Student: How does a small protein grip an exposed strand edge, where backbone groups and hydrophobic side chains lie among charged residues? The target is ribosomal RNA large subunit methyltransferase H from Alphaproteobacteria, and the design is a 63-residue minibinder.

Target: MRFTIAAIGRLKEGPDRAQLERYAKLLGGLGRSCNLGPLQIVELAEGRGQSVALRCRDESQRLLAASSFADQRILLDERGRTHSSERFAELIGRLRDGGTREIAFLLGGADGHGAEARAATDDTLALSHFTLPHGLARIVLTEQLYRAVTILAGHPYHRA

Starting binder: MIEEIFRRFFSDFDVERNDDGTVTIIIYTDDFDAYVYKRLYEELESHGYKDRNIKYLFYLKSD

Folding the sequences together gives this model.
Amino acid sequence: MRFTIAAIGRLKEGPDRAQLERYAKLLGGLGRSCNLGPLQIVELAEGRGQSVALRCRDESQRLLAASSFADQRILLDERGRTHSSERFAELIGRLRDGGTREIAFLLGGADGHGAEARAATDDTLALSHFTLPHGLARIVLTEQLYRAVTILAGHPYHRA
Amino acid sequence: MIEEIFRRFFSDFDVERNDDGTVTIIIYTDDFDAYVYKRLYEELESHGYKDRNIKYLFYLKSD
């Protein structure tokens, strides 16, 4: 089962991008043994409209285009459902075993998600009840996806 | 050979060959184009490349 992270905004070169790439690489390697991965990461330009509503609509259209192959789309929103790492791994495992070929996680821009993205997604996930910077949220999601794969593969990275 | 396929679609990308035999392709683009990605995916499948051994990272170019 392939993973896609589609995110509004560029993550600058530096430690944050290096960390994101490190977890994506680890996930891709370990996931081979358990039919998980690879992880694809897609950065998308910010919306250019004059109003918040126009920018959010533009960004929603970009996120939906980048996830057009996904069988499941999950919206990242701090008001979404939270999971323990174990529960998140159980969700990933059930989707894989149910025949899902691709799951996409949609991270909005500074203005949040538009109505089009909300209407076209199957679920809403919160990484934390805290507000996270978009760059950090991207890294946390990637690490939690790697962690879920380690749980499903029986790798000792996760210590429950 | 995989580099030749990617070169038909993108001019700015890196190939990382990992110790576990997987390949990471890091693509630097002005914006993501789903139709270009769809055609790339079809081309890779037609040449027998499997998703599980290849990973794609699409980053916006620096300004």

Tutor: All structures and binding outcomes here are computed predictions, not measurements. The binder's third strand pairs with that edge, Tyr56 and Phe58 making backbone hydrogen bonds to the target's Ile41 to Glu43 stretch. The binder's second helix lies against target Arg2, Gln40 and Phe69.

Student: True or false: the binder's Tyr41→Arg variant binds about as well as the start?

Tutor: False; it is predicted to bind better and is carried forward. This second-helix tyrosine rests against target Arg2. Arginine, despite approaching that like charge, contacts target Phe69 and forms a salt bridge with Glu102. Binder Asp51 and Ile54 also gain backbone hydrogen bonds to Arg2, which may contribute.

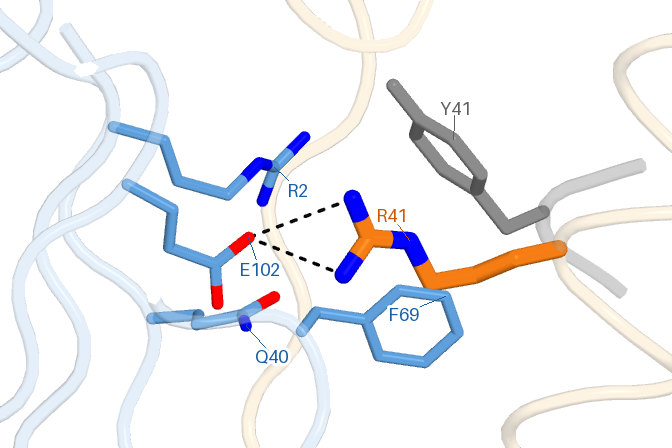
Tyr41→Arg, with the old side chain gray, the new one orange, and target Arg2, Gln40, Phe69 and Glu102 blue. Each close-up shows one of several predicted models, with close polar atoms joined by dashes; the text counts only contacts that most of the models share.

Student: What would you expect Asp20→Glu + Arg52→Met to do to binding?

Tutor: Probably weaken it, so both are dropped. Both original loop residues graze target Arg32. Glu20 instead pairs with target Lys25, while Met52 only brushes Pro38. The binder shifts, losing contacts with target Arg32, Val42 and Arg62. Neither substitution can be blamed alone.

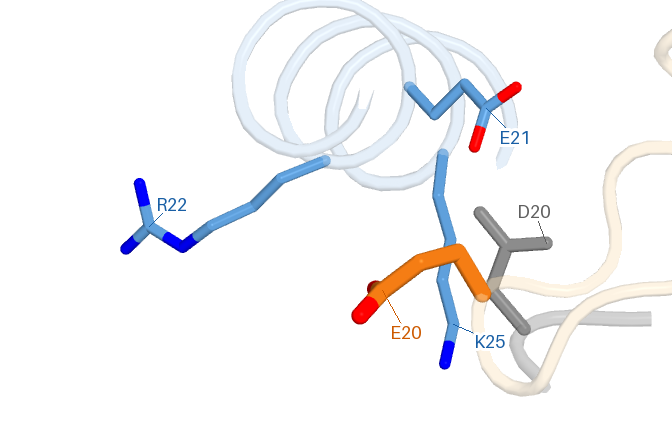
Asp20→Glu near target Glu21, Arg22 and Lys25, with the old binder overlaid on the new pose.

Student: Would Phe58→Tyr be a gain or a loss?

Tutor: A predicted loss, so phenylalanine stays. Both residues pair with the backbone of target Ile41 and Glu43 and lie against Val42. The contacts do not explain the hydroxyl's cost.

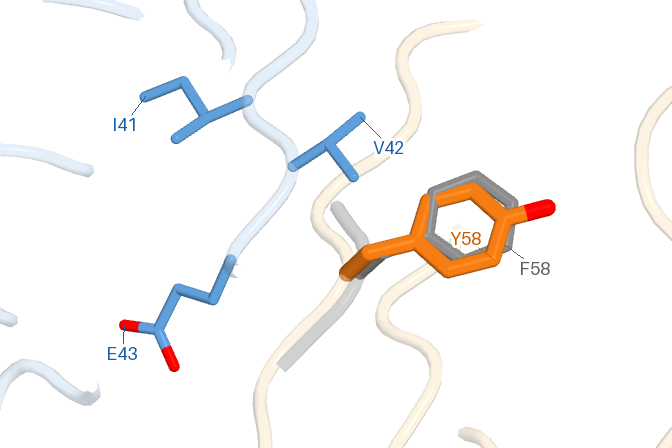
Phe58→Tyr beside target Ile41, Val42 and Glu43.

Student: Lys55→Asn + Ser62→Pro binds about like the best design so far. True or false?

Tutor: False; modelled binding improves, and both are kept. On the third strand, lysine's contact with target Leu39 gives way to glancing ones. In the tail, proline settles against target Arg10, which serine scarcely reaches. Binder Glu16 and Asn18 also engage target Lys25. Proline may stiffen the tail, but the two effects cannot be separated.

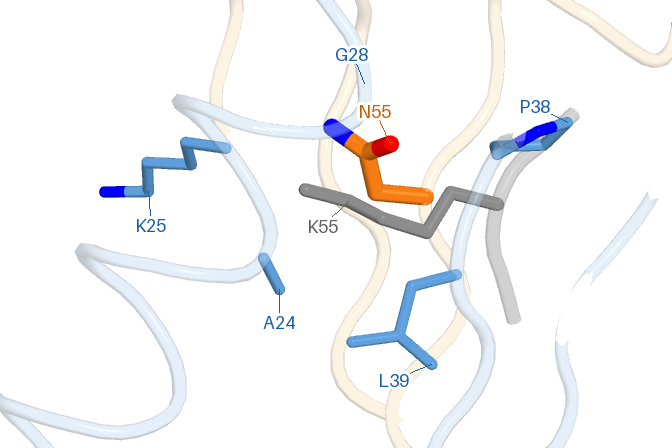
Lys55→Asn among target Ala24, Lys25, Gly28, Pro38 and Leu39.

Student: How should Tyr59→Phe affect binding, if at all?

Tutor: Probably not at all, so tyrosine remains. This strand position loses its hydrogen bond to target Glu21, but the ring lies against Arg17, Glu21 and Glu43, suggesting the hydroxyl is dispensable.

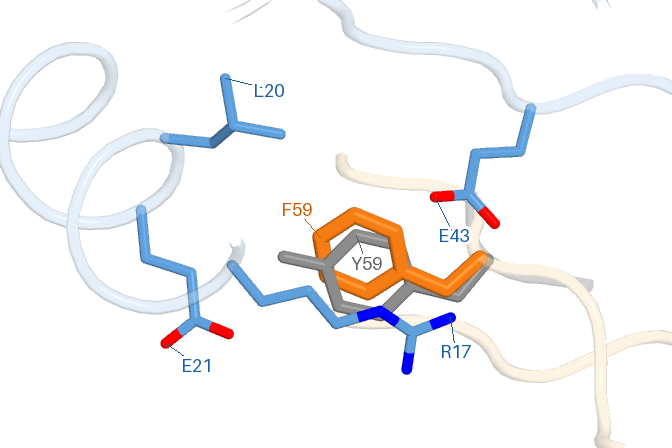
Tyr59→Phe with target Arg17, Leu20, Glu21 and Glu43.

Student: Is Arg41→Asp + Phe58→Ser a gain or a loss?

Tutor: Neither, by prediction, and the pair is set aside. Aspartate trades arginine's salt bridge with target Glu102 for one with Arg2. Serine preserves the strand pairing, which needs no ring, and the contact with target Val42. One substitution could be offsetting the other.

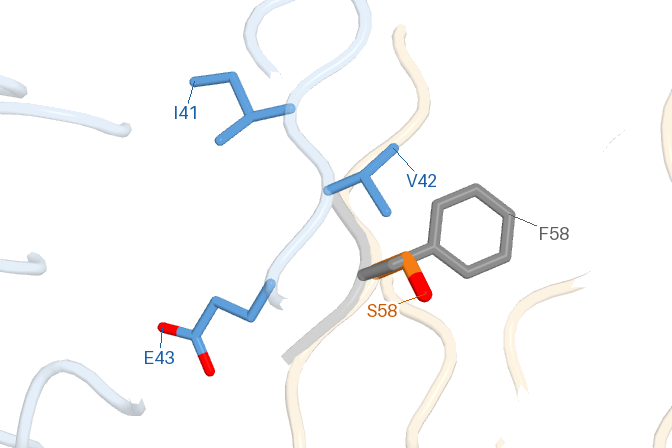
Phe58→Ser beside target Ile41, Val42 and Glu43.

Student: True or false: Asp51→Leu + Leu60→Tyr leaves binding about the same?

Tutor: False; predicted binding is far worse, so neither is kept. Leu51 forfeits aspartate's salt bridge and backbone hydrogen bond to target Arg2. In the tail, Leu60 touches target Arg10, Glu43, Leu44 and Ala45, with backbone hydrogen bonds to the first two; tyrosine retains only Ala45. Two loop anchors seem to fail together, their shares unknown.

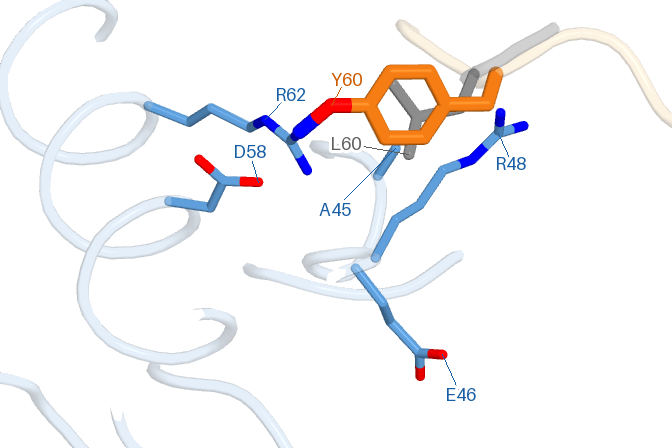
Leu60→Tyr near target Ala45, Glu46, Arg48, Asp58 and Arg62, with the old binder overlaid on the new pose.

Student: What do you expect from Tyr37→Gln?

Tutor: Probably stronger binding, and it joins the best design so far. On the second helix, tyrosine presses against target Gln40 and hydrogen-bonds to it and Arg2. Glutamine keeps just the Gln40 bond, while binder Ala34 gains contact with target Phe69. A slimmer side chain may let the helix seat better.

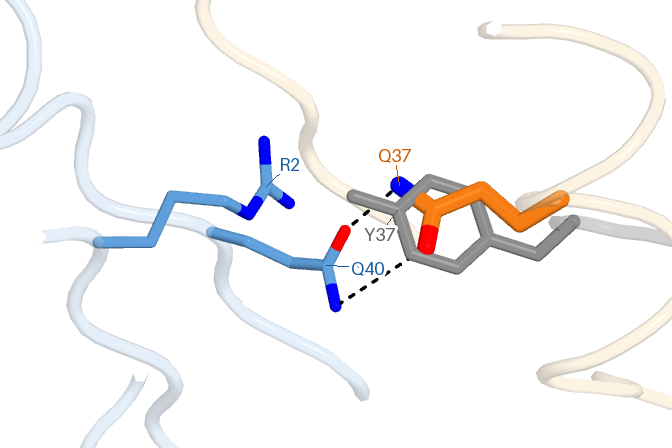
Tyr37→Gln with target Arg2 and Gln40.

Student: Would Asn18→Glu help or hurt?

Tutor: Neither, in the model, so asparagine stays. This first-strand position already touches target Lys25, and glutamate adds a salt bridge. Exposed ion pairs often gain little because water competes, which may apply here.

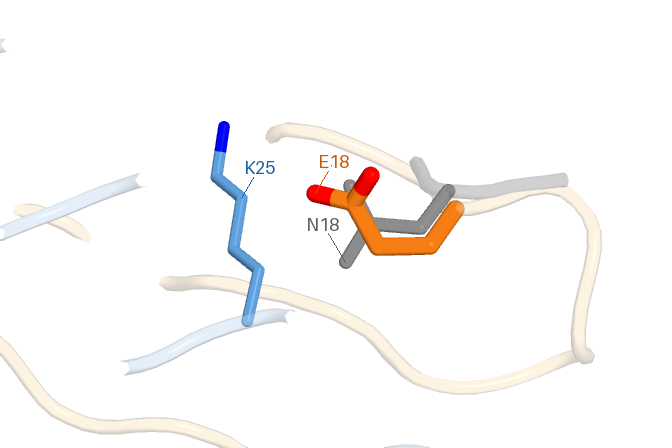
Asn18→Glu beside target Lys25.

Student: Leu57→Ile + Leu60→Arg roughly matches the best design so far. True or false?

Tutor: True, as predicted, and neither is adopted. Isoleucine keeps leucine's strand contacts with target Glu21 and Ile41. Arg60 stops nestling against target Gly9 and Arg10 and brings like charge near the latter, but still holds Glu43, Leu44 and Ala45. A new backbone hydrogen bond from binder Lys61 to Arg10 may compensate.

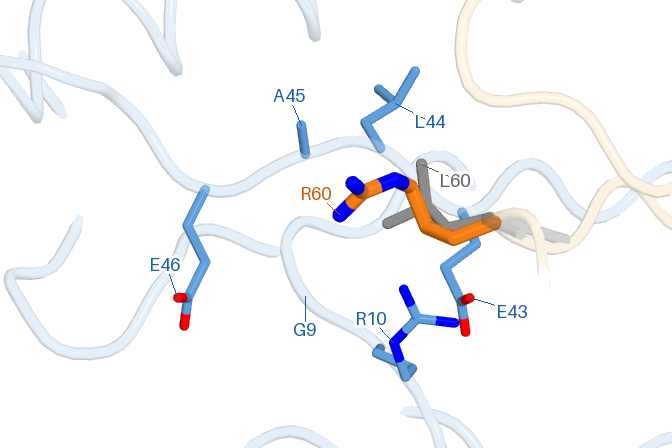
Leu60→Arg among target Gly9, Arg10, Glu43, Leu44 and Ala45.

Student: What would Leu60→Glu do to binding strength?

Tutor: Probably lower it, so leucine remains. The backbone hydrogen bond to target Glu43 survives, but packing against Gly9, Glu43 and Leu44 goes, and the new carboxylate sits near Glu43's. Lost packing and repulsion are both plausible causes.

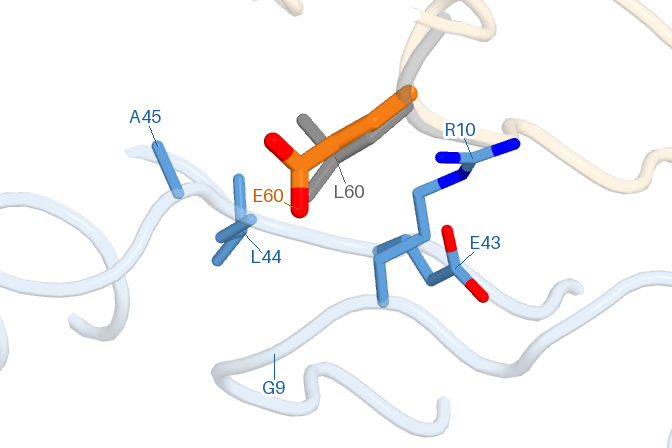
Leu60→Glu among target Gly9, Arg10, Glu43, Leu44 and Ala45.

Student: Gain or loss for Lys61→Arg?

Tutor: Neither is predicted, and lysine stays. Both positive side chains merely skim target Arg10 from the tail, so little changes.

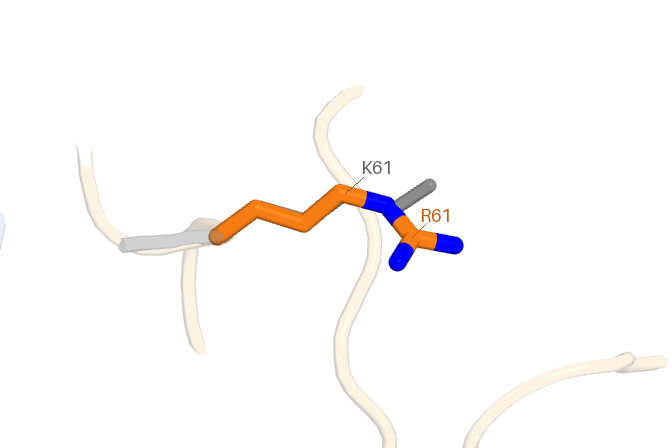
Lys61→Arg, with no target residue close enough to draw.

Student: True or false: Gln37→Leu makes little difference?

Tutor: True for computed binding, so glutamine is retained. Leucine loses the hydrogen bond to target Gln40 and hardly reaches it. Glutamine's advantage over tyrosine therefore seems to come more from removing the ring than from that bond.

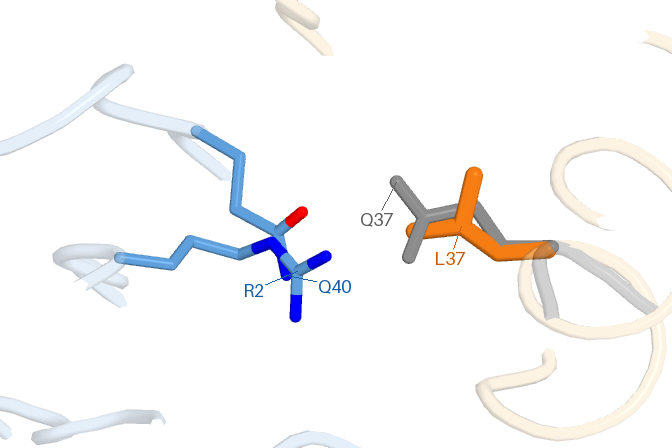
Gln37→Leu with target Arg2 and Gln40.

Student: What effect would you expect from Tyr35→Thr?

Tutor: Probably none, and it is not carried forward. This second-helix tyrosine leans on target Phe69, whereas threonine only grazes it. That ring contact appears to contribute little.

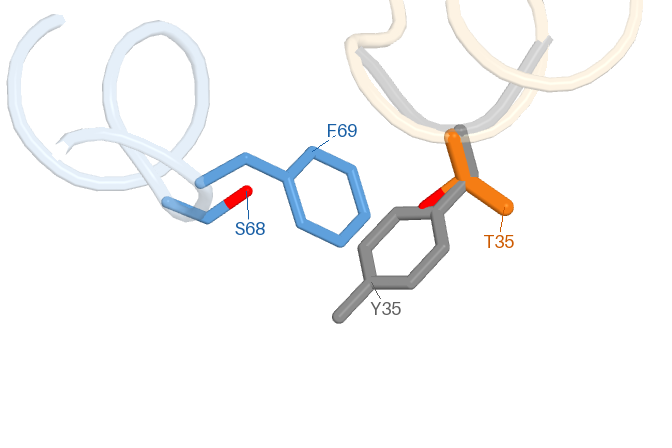
Tyr35→Thr near target Ser68 and Phe69.

Student: Would binding gain or lose from Phe32→Tyr?

Tutor: Neither, the model suggests, so phenylalanine stays. Either ring reaches from its loop onto the hydrophobic patch of target Val42, Leu44 and Ala66. Tyrosine adds a hydrogen bond to target Gln40 without evident benefit.

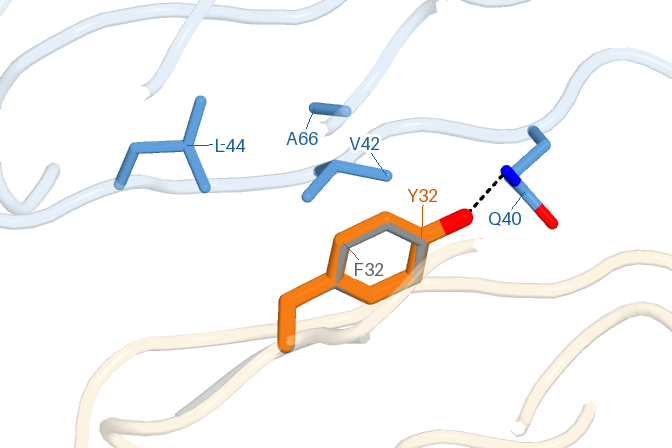
Phe32→Tyr with target Gln40, Val42, Leu44 and Ala66.

Student: Tyr35→Phe and the best design so far bind about equally. True or false?

Tutor: True in the predictions, so tyrosine remains. Both rings rest on target Phe69, and the hydroxyl seems unimportant.

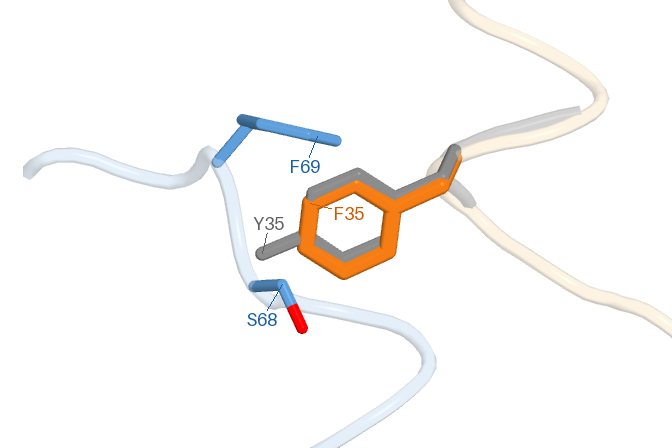
Tyr35→Phe near target Ser68 and Phe69.

Student: What might Arg41→Glu do to binding?

Tutor: Probably nothing, and arginine stays. Here arginine lies against target Arg2 despite their like charges, while glutamate forms a salt bridge with it. Arginine's advantage over tyrosine is thus unlikely to depend on positive charge.

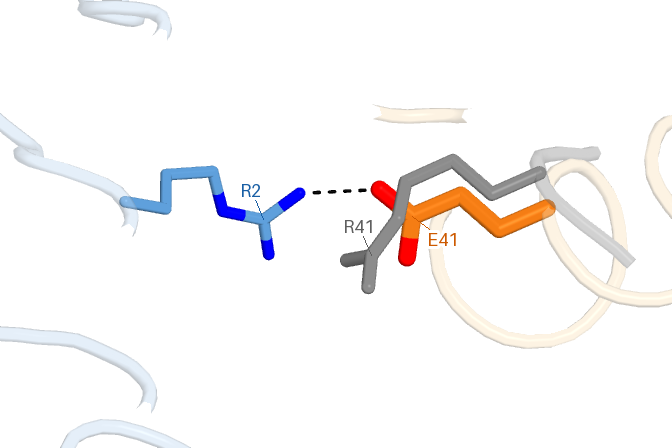
Arg41→Glu beside target Arg2.

Student: Which design comes out best overall?

Tutor: The one carrying Tyr37→Gln + Tyr41→Arg + Lys55→Asn + Ser62→Pro. It is predicted to bind far better than the start, with a confidently modelled interface.

Final binder: MIEEIFRRFFSDFDVERNDDGTVTIIIYTDDFDAYVQKRLREELESHGYKDRNINYLFYLKPD

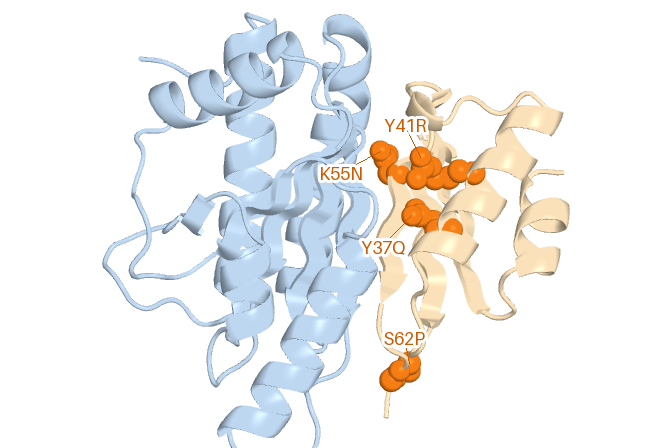
The whole final complex, with the target pale blue, the binder pale orange, and side chains that differ from the start as orange spheres.

Student: So what does this target want from a binder?

Tutor: The predictions favor binder residues 56 to 60 running along target Ile41 to Glu43, held by backbone hydrogen bonds. Around that pairing, they favor an aromatic residue at binder position 32 over target Val42, Leu44 and Ala66, phenylalanine over tyrosine at 58, either ring at 59, and leucine at 60. On the binder's second helix, they prefer glutamine or leucine to tyrosine at 37, and a long side chain of either charge at 41, while position 35 is tolerant. Asn55 and Pro62 are favored as a pair.

They argue against tyrosine at 58, glutamate at 60, Asp20→Glu + Arg52→Met, and especially disrupting the Asp51 and Leu60 anchors together. An extra salt bridge or hydrogen bond does not by itself promise stronger predicted binding.